A binder to this bacterial DUF4336 domain-containing protein faced a site of mixed chemistry: leucine, isoleucine, valine and aromatic side chains that favor burial lay among lysines and arginines that favor water or a countercharge. All structures and binding outcomes described here came from computational prediction, not from experiment.

Target sequence: MAQLTPFGPGLWLLAAPLKMLGLQLGTRMTVIRLDDGSVVLHSPVVIDDTLAKEIEAIGPVRHIIAPNTFHHLYVGSARDHWPEARVYGPEALKKKRPDLRLDTYLNENADLPFASELQPVTIDGTLFHETVLVHKATKTLVSSDLLENFPDCDHLLTRIYLKVNGVYGKPGWSRILRLAYRDHKAARASMNRLLALDFDRVILAHGVPVERDAHDVIEASYKFLDS

Starting binder sequence: DDEEYKKRFREQMNILAKAIFKDVKEDVKDPKDLKKVLKLVFKINEAILKKLFKEFFEDDDEFVKFFKSFKKGFKDNMDLFEDKLER

Predicted complex (target, then binder):
């Protein structure tokens, strides 16, 4: 049975369970096939031998991305399957994970071999140090911690948490996580650069991908930067 | 600047405390159970803040001192919420 779900040409998704402090938030890996046939793993989940074979059927893995300082846990597992793949992550991750090889620091200005297909934008002014990637061919923003979207949730504690934080029923950015945005001017400038790019869908780590109106959703979710 | 940031932080935590009254009443009918869930959500939010700001604060004691006045403010808002339920 295939674990990867197609999400347009060259894109596949795998949602996985994740409990954080008793919250059933889930997480997500994105698999991207580049024009040269090589594969990018974005925000890896646990990869067993069956999943590794499924990924290898798409193409050779050459790039493994930790997109921010919080989505790095399973990069080591992915690297063990593909030890010759290059590992990318924010420079700030080096202090947090000194055990983790980072071959290239991930940021908007880095010389990335996939930049013509996956355009990077770094969201400045935050504790996340996230670089998001615009997949030009599908007009899809590949992110981890930019938006959360929980249209429904059966787990009572998680549902109450999401409602208190304003991310239940429609996509948004959690009220408590707004506090991670320490420099509103820098973050607003980054969002403006992002919103100048062409995309209408958003892949995210926690919840359901946003499949339309991406710019409007981001505008509404990040209005707090302007006050 | 640390003082401006602390002010924004206190304002956001007050908004969070008040959101409890508006958004969750439908999910738990028994006020006693609602109180238990809201206390747990508060503890989860505190734990999330500790994880987010671990690199910002040198140790747990510094974090506790920084958020001491906030903890009192949140408790005061919870007490007001409980009083409103009894009316």
């Amino acid at each position: 049975m295939a674990q990867l779900t197609p999400f347009g040409p060259g894109l596949w998704l795998l949602a996985a369970p994740l409990k954080m402090l008793g919250l059933q938030l889930g997480t997500r890996m994105t698999v991207i096939r580049l024009d040269d046939g090589s594969v990018v793993l974005h925000s890896p989940v646990v990869i067993d031998d069956t999943l590794a074979k499924e990924i290898e059927a798409i193409g050779p893995v050459r790039h493994i991305i930790a997109p921010n300082t919080f989505h790095h846990l399973y990069v080591g597992s992915a690297r063990d399957h593909w030890p010759e793949a290059r590992v990318y992550g924010p420079e700030a991750l080096k202090k947090k994970r000194p055990d983790l090889r980072l071959d290239t620091y991930l940021n908007e200005n880095a010389d990335l071999p996939f930049a013509s297909e996956l355009q990077p934008v770094t969201i400045d002014g935050t504790l996340f140090h996230e670089t998001v990637l615009v997949h030009k061919a599908t007009k899809t923003l590949v992110s981890s911690d930019l938006l959360e979207n929980f249209p429904d949730c059966d787990h009572l504690l998680t549902r109450i948490y999401l409602k208190v934080n304003g991310v239940y029923g429609k996509p948004g950015w959690s009220r408590i996580l707004r506090l991670a945005y320490r420099d509103h001017k820098a973050a607003r400038a980054s969002m403006n650069r992002l919103l100048a790019l062409d995309f209408d869908r958003v892949i995210l780590a926690h919840g359901v991908p946003v499949e339309r109106d991406a710019h409007d959703v981001i505008e509404a979710s990040y209005k707090f930067l302007d006050s | 600047d640390d003082e401006e940031y602390k002010k924004r932080f206190r304002e956001q935590m007050n908004i969070l405390a008040k959101a409890i009254f508006k958004d969750v009443k439908e999910d738990v009918k028994d006020p006693k159970d609602l109180k238990k869930v809201l206390k747990l959500v508060f503890k989860i939010n505190e734990a999330i803040l500790k994880k987010l700001f671990k690199e910002f604060f040198e140790d747990d004691d510094e974090f506790v001192k920084f958020f001491k006045s906030f903890k009192k403010g949140f408790k005061d808002n919870m007490d007001l919420f409980e009083d409103k339920l009894e009316r």

The 87-residue minibinder met the site mainly through its first two helices. Each trial was compared with the parent, the best design up to that point, and every substitution was made in the binder.

Trial 1 made K51D in helix 2, where the lysine only grazed target L21 and F70. The substitution was predicted to be neutral, and the parent was kept. The aspartate still brushed F70, suggesting that this position was too peripheral for a charge reversal to matter.

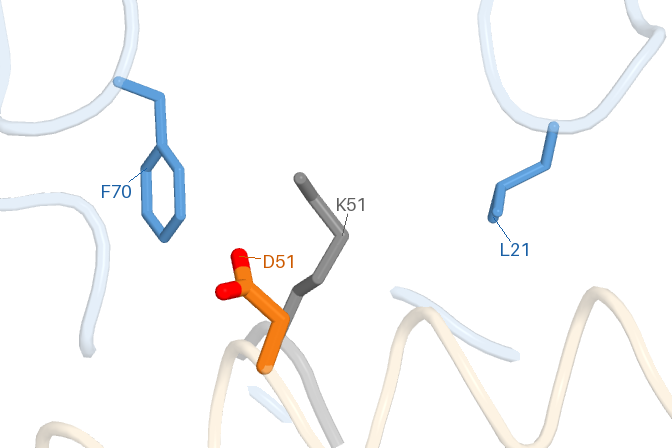
K51D beside target L21 and F70, with the old side chain gray, the new one orange and target residues blue. Dashes in these pictures mark polar contacts in a single prediction; the text counts only contacts that most of the models share.

Trial 2 combined V41M and F53L in helix 2. V41 had rested against target Y161, and F53 against target L127 and L179. The pair was predicted to boost binding and was carried forward. M41 spanned target L157, I160 and Y161, L53 made no lasting contact, and binder E55 gained a salt bridge to target K96. The flexible methionine probably covered the hydrophobic patch better, although neither substitution was tested alone.

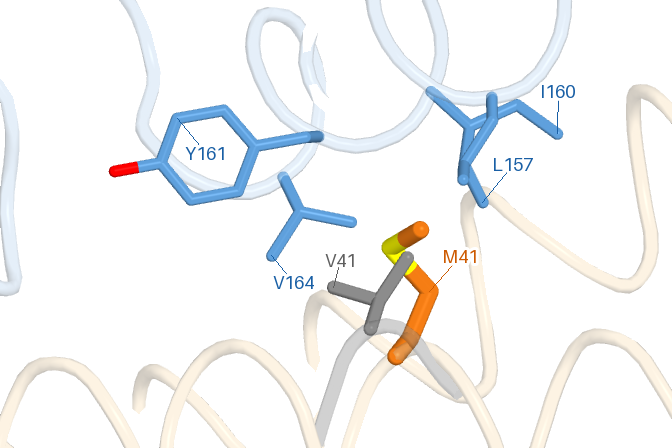
V41M with target L157, I160, Y161 and V164.

Trial 3 introduced D27E in helix 1. The aspartate had lain against target I160 and K163, forming a salt bridge with the latter. This design came out ahead in the prediction and became the parent. Glutamate kept those contacts and also paired with target R159. Its extra methylene may have improved the fit, though the added bridge was not necessarily the cause.

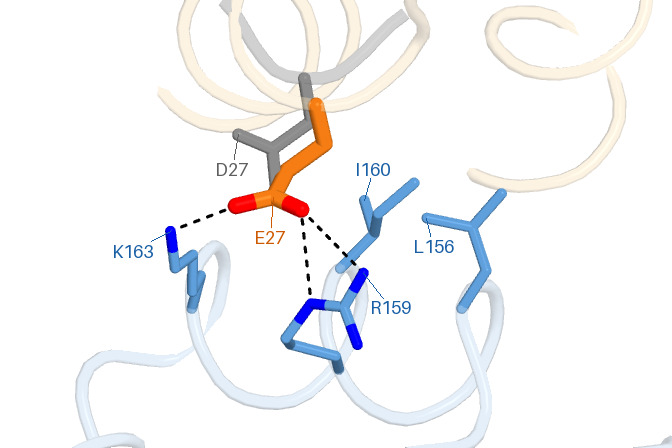
D27E with target L156, R159, I160 and K163.

Trial 4 made R8K, A19R, V24I and V37H. R8 had hydrogen-bonded to the backbone of target R182 and leaned on H184. A19 had skimmed target V164 and R175, and both valines had skimmed I160. Predicted binding was essentially unchanged, so the parent stayed. K8 bonded instead to the backbone of target S227, I24 and H37 met target I160 and L156 respectively, and R19 lay against the like-charged target R175. Gains and penalties may have cancelled.

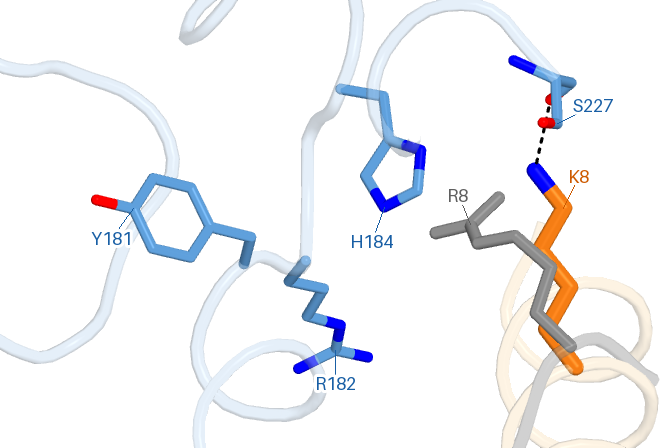
R8K with target Y181, R182, H184 and S227.

Trial 5 brought together I20L, E27D, I44R and E55L. I20 had contacted target V164, E27 had paired with target R159 and K163, I44 had nestled against target L23, L157 and Y161, and E55 had paired with target K96. The set was predicted to diminish binding severely and was discarded. No reliable bound arrangement emerged. Placing arginine among hydrophobic side chains was a plausible cause, but I44R was not isolated.

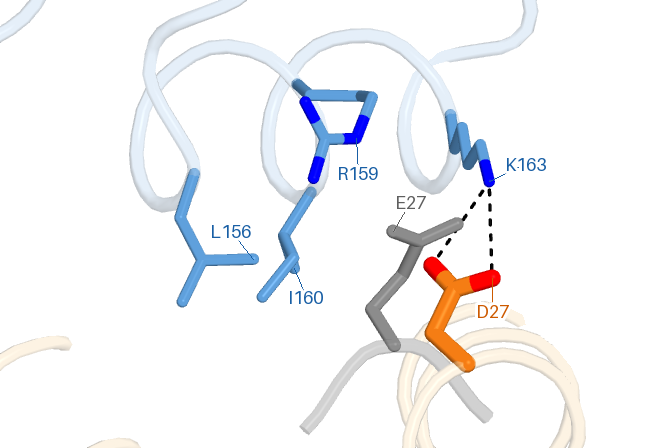
E27D with target L156, R159, I160 and K163.

Trial 6 tested I15D in helix 1, where the isoleucine made only glancing contact with target R175. The variant was expected to bind about as well as the parent and was not adopted. The aspartate found no steady partner, so a nearby arginine was evidently not enough to secure a salt bridge.

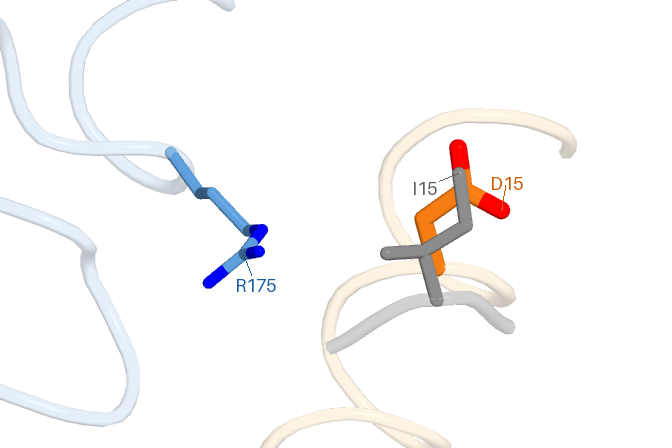
I15D beside target R175.

Trial 7 paired M41W with A47M. M41 had covered target L157, I160 and Y161, while A47 had sat against target L21. This design was expected to be a much weaker binder and was rejected. The complex could not be modelled with confidence. Both substitutions added bulk where the surfaces already met, so either or both may have crowded the interface.

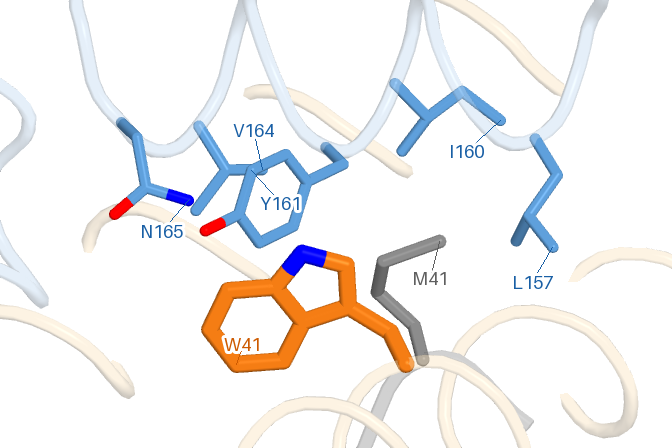
M41W with target L157, I160, Y161, V164 and N165.

Trial 8 made E27S and I48L. E27 had held its two salt bridges, and I48 had touched target L21, Y161 and I176. Together the substitutions were predicted to be neutral, leaving the parent in place. S27 retained only target I160, while L48 exchanged target I176 for M20. Leucine probably preserved enough hydrophobic contact, and losing the bridges carried no apparent net cost.

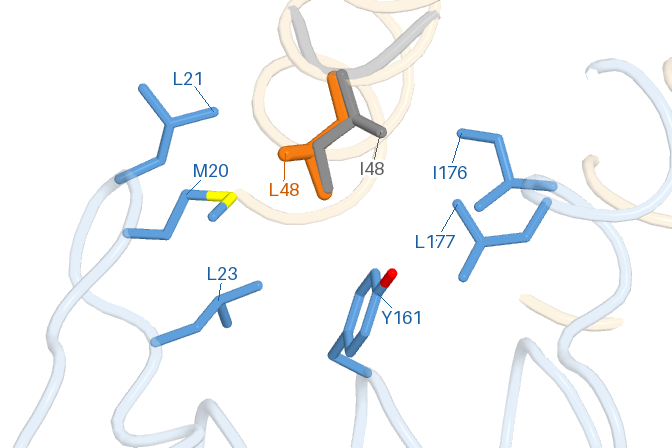
I48L with target M20, L21, L23, Y161, I176 and L177.

Trial 9 made E27M alone, replacing the glutamate that paired with target R159 and K163 and touched I160. It came out level in the prediction, and E27 was retained. Methionine lay along all three residues without any charge. Contact with their nonpolar portions apparently served as well, so salt bridges alone were unlikely to explain the earlier advantage over aspartate.

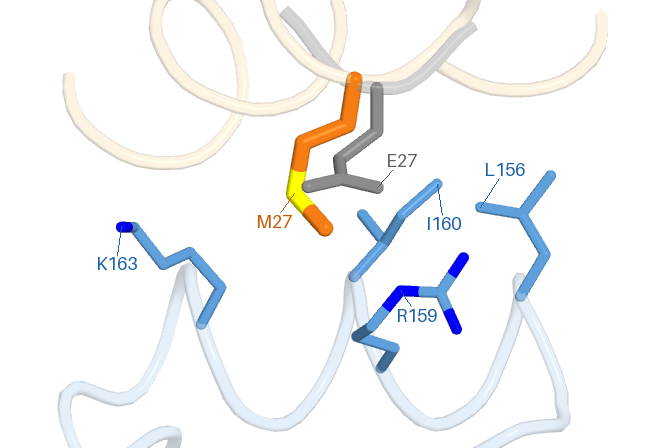
E27M with target L156, R159, I160 and K163.

Trial 10 examined F56M in helix 2, where the ring rested on target L127 and R182. Little change in binding was predicted, and the parent stood. Methionine kept L127 but lost R182, suggesting that an aromatic ring was dispensable here.

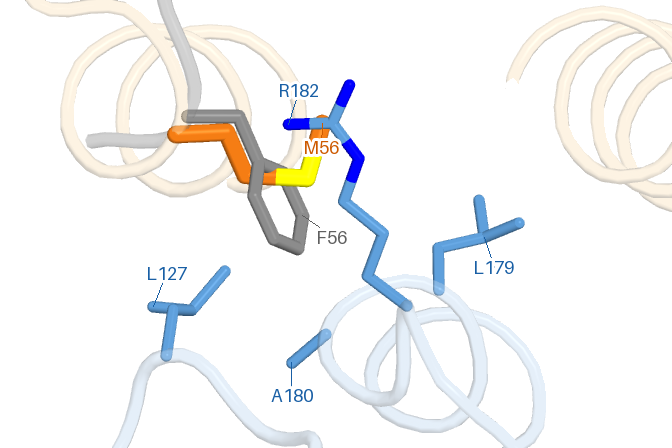
F56M with target L127, L179, A180 and R182.

Trial 11 made Q12G in helix 1, removing a side chain that lay against target L179. The substitution was predicted to be beneficial and was carried forward. Glycine scarcely reached L179, while binder R8 gained a hydrogen bond to target H184 and binder L52 met target A180. The helix may have settled more comfortably, but the same gains had accompanied the neutral I15D, so the contacts did not explain the result.

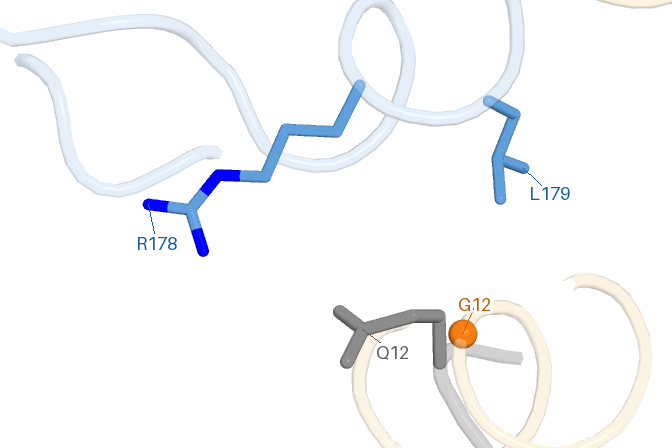
Q12G beside target R178 and L179.

Trial 12 combined Y5P, D23Q, I44T and E55R. Y5 had bonded to the backbone of target L179 and rested on R182. D23 had touched target K163 and V164, I44 had contacted target L21, L23, L157 and Y161, and E55 had no steady partner in this parent. The design came out behind in the prediction and was dropped. Q23 kept the old contacts, but P5 lost its hold, T44 retained only target L23, and R55 approached the like-charged target K96. Lost packing, repulsion and proline's disruption of the helix could each have contributed.

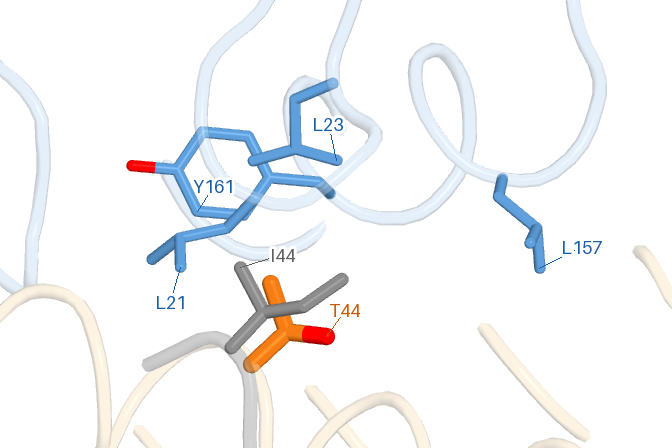
I44T with target L21, L23, L157 and Y161.

Trial 13 tested A19E in helix 1, where alanine sat against target V164. The substitution was predicted to be deleterious and was not kept. Glutamate maintained that contact and formed a salt bridge with target R175, while binder L52 lost target F128. The bridge may not have repaid the cost of stripping water from a carboxylate in these surroundings, although the contacts gave no clear answer.

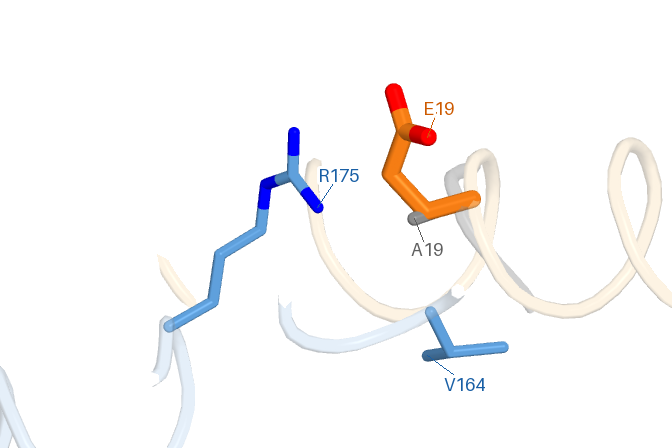
A19E beside target V164 and R175.

Trial 14 combined A19E with D23A, N45V and L49A. A19 had touched target V164, and D23 target K163 and V164. In helix 2, N45 had rested on target Y161 and hydrogen-bonded to N165, while L49 had contacted target I176 and L179. The combination was expected to be a stronger binder and became the parent. E19 again paired with target R175, the other three new residues made only light contact, and binder E26 gained a salt bridge to target K163. Removing nearby charge and bulk may have accommodated E19, or may simply have outweighed its cost.

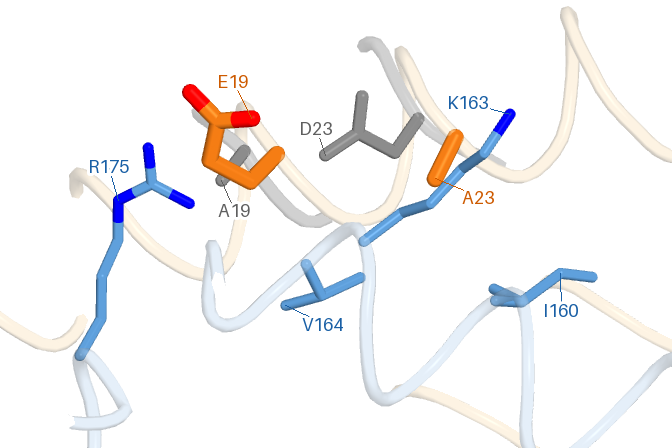
A19E and D23A with target I160, K163, V164 and R175.

Trial 15 made D2S, F9L, L16Y and E26W. D2 and E26 had formed salt bridges with target R182 and K163 respectively, F9 had lain on target L179, and L16 on target R175 and I176. The set was predicted to diminish binding, and the parent was retained. L9 kept its contact, and Y16 added target V164 and a hydrogen bond to N165, but both bridges disappeared. Their loss or the tyrosine's bulk may have been responsible.

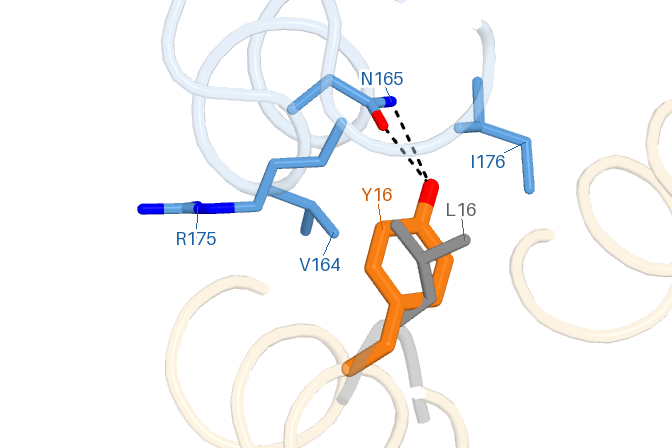
L16Y with target V164, N165, R175 and I176.

The best design overall was that of trial 14, carrying Q12G, A19E, D23A, D27E, V41M, N45V, L49A and F53L. It had a confidently modelled interface and was predicted to bind far more strongly than the starting design.

Final binder sequence: DDEEYKKRFREGMNILAKEIFKAVKEEVKDPKDLKKVLKLMFKIVEAIAKKLLKEFFEDDDEFVKFFKSFKKGFKDNMDLFEDKLER

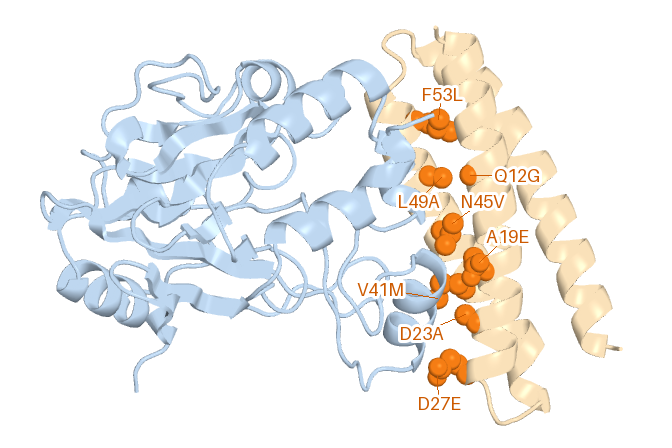
The final complex, with the target pale blue, the binder pale orange and side chains that differ from the start as orange spheres.

The predictions favored a hydrophobic core of moderately sized side chains. Binder L40, M41, I44, A47 and I48 covered the patch around target L21, L23, L157, I160 and Y161. Binder Y5, F9 and M13 gathered on target L179, L16 and L52 on target I176, and I20 on target V164. Position 12 did better as glycine than as glutamine, small residues at 23, 45 and 49 were favored in combination, and 56 accepted phenylalanine or methionine.

At the rim, acidic binder residues 2, 19, 26, 27 and 55 faced the target's basic side chains, but a salt bridge did not guarantee a predicted gain. Position 27 preferred glutamate to aspartate yet accepted methionine, and E19 appeared in a better design only alongside other changes. The features most worth avoiding, though seen only in combinations, were a charged or small polar residue at 44, added bulk at 41 and 47, and proline at 5.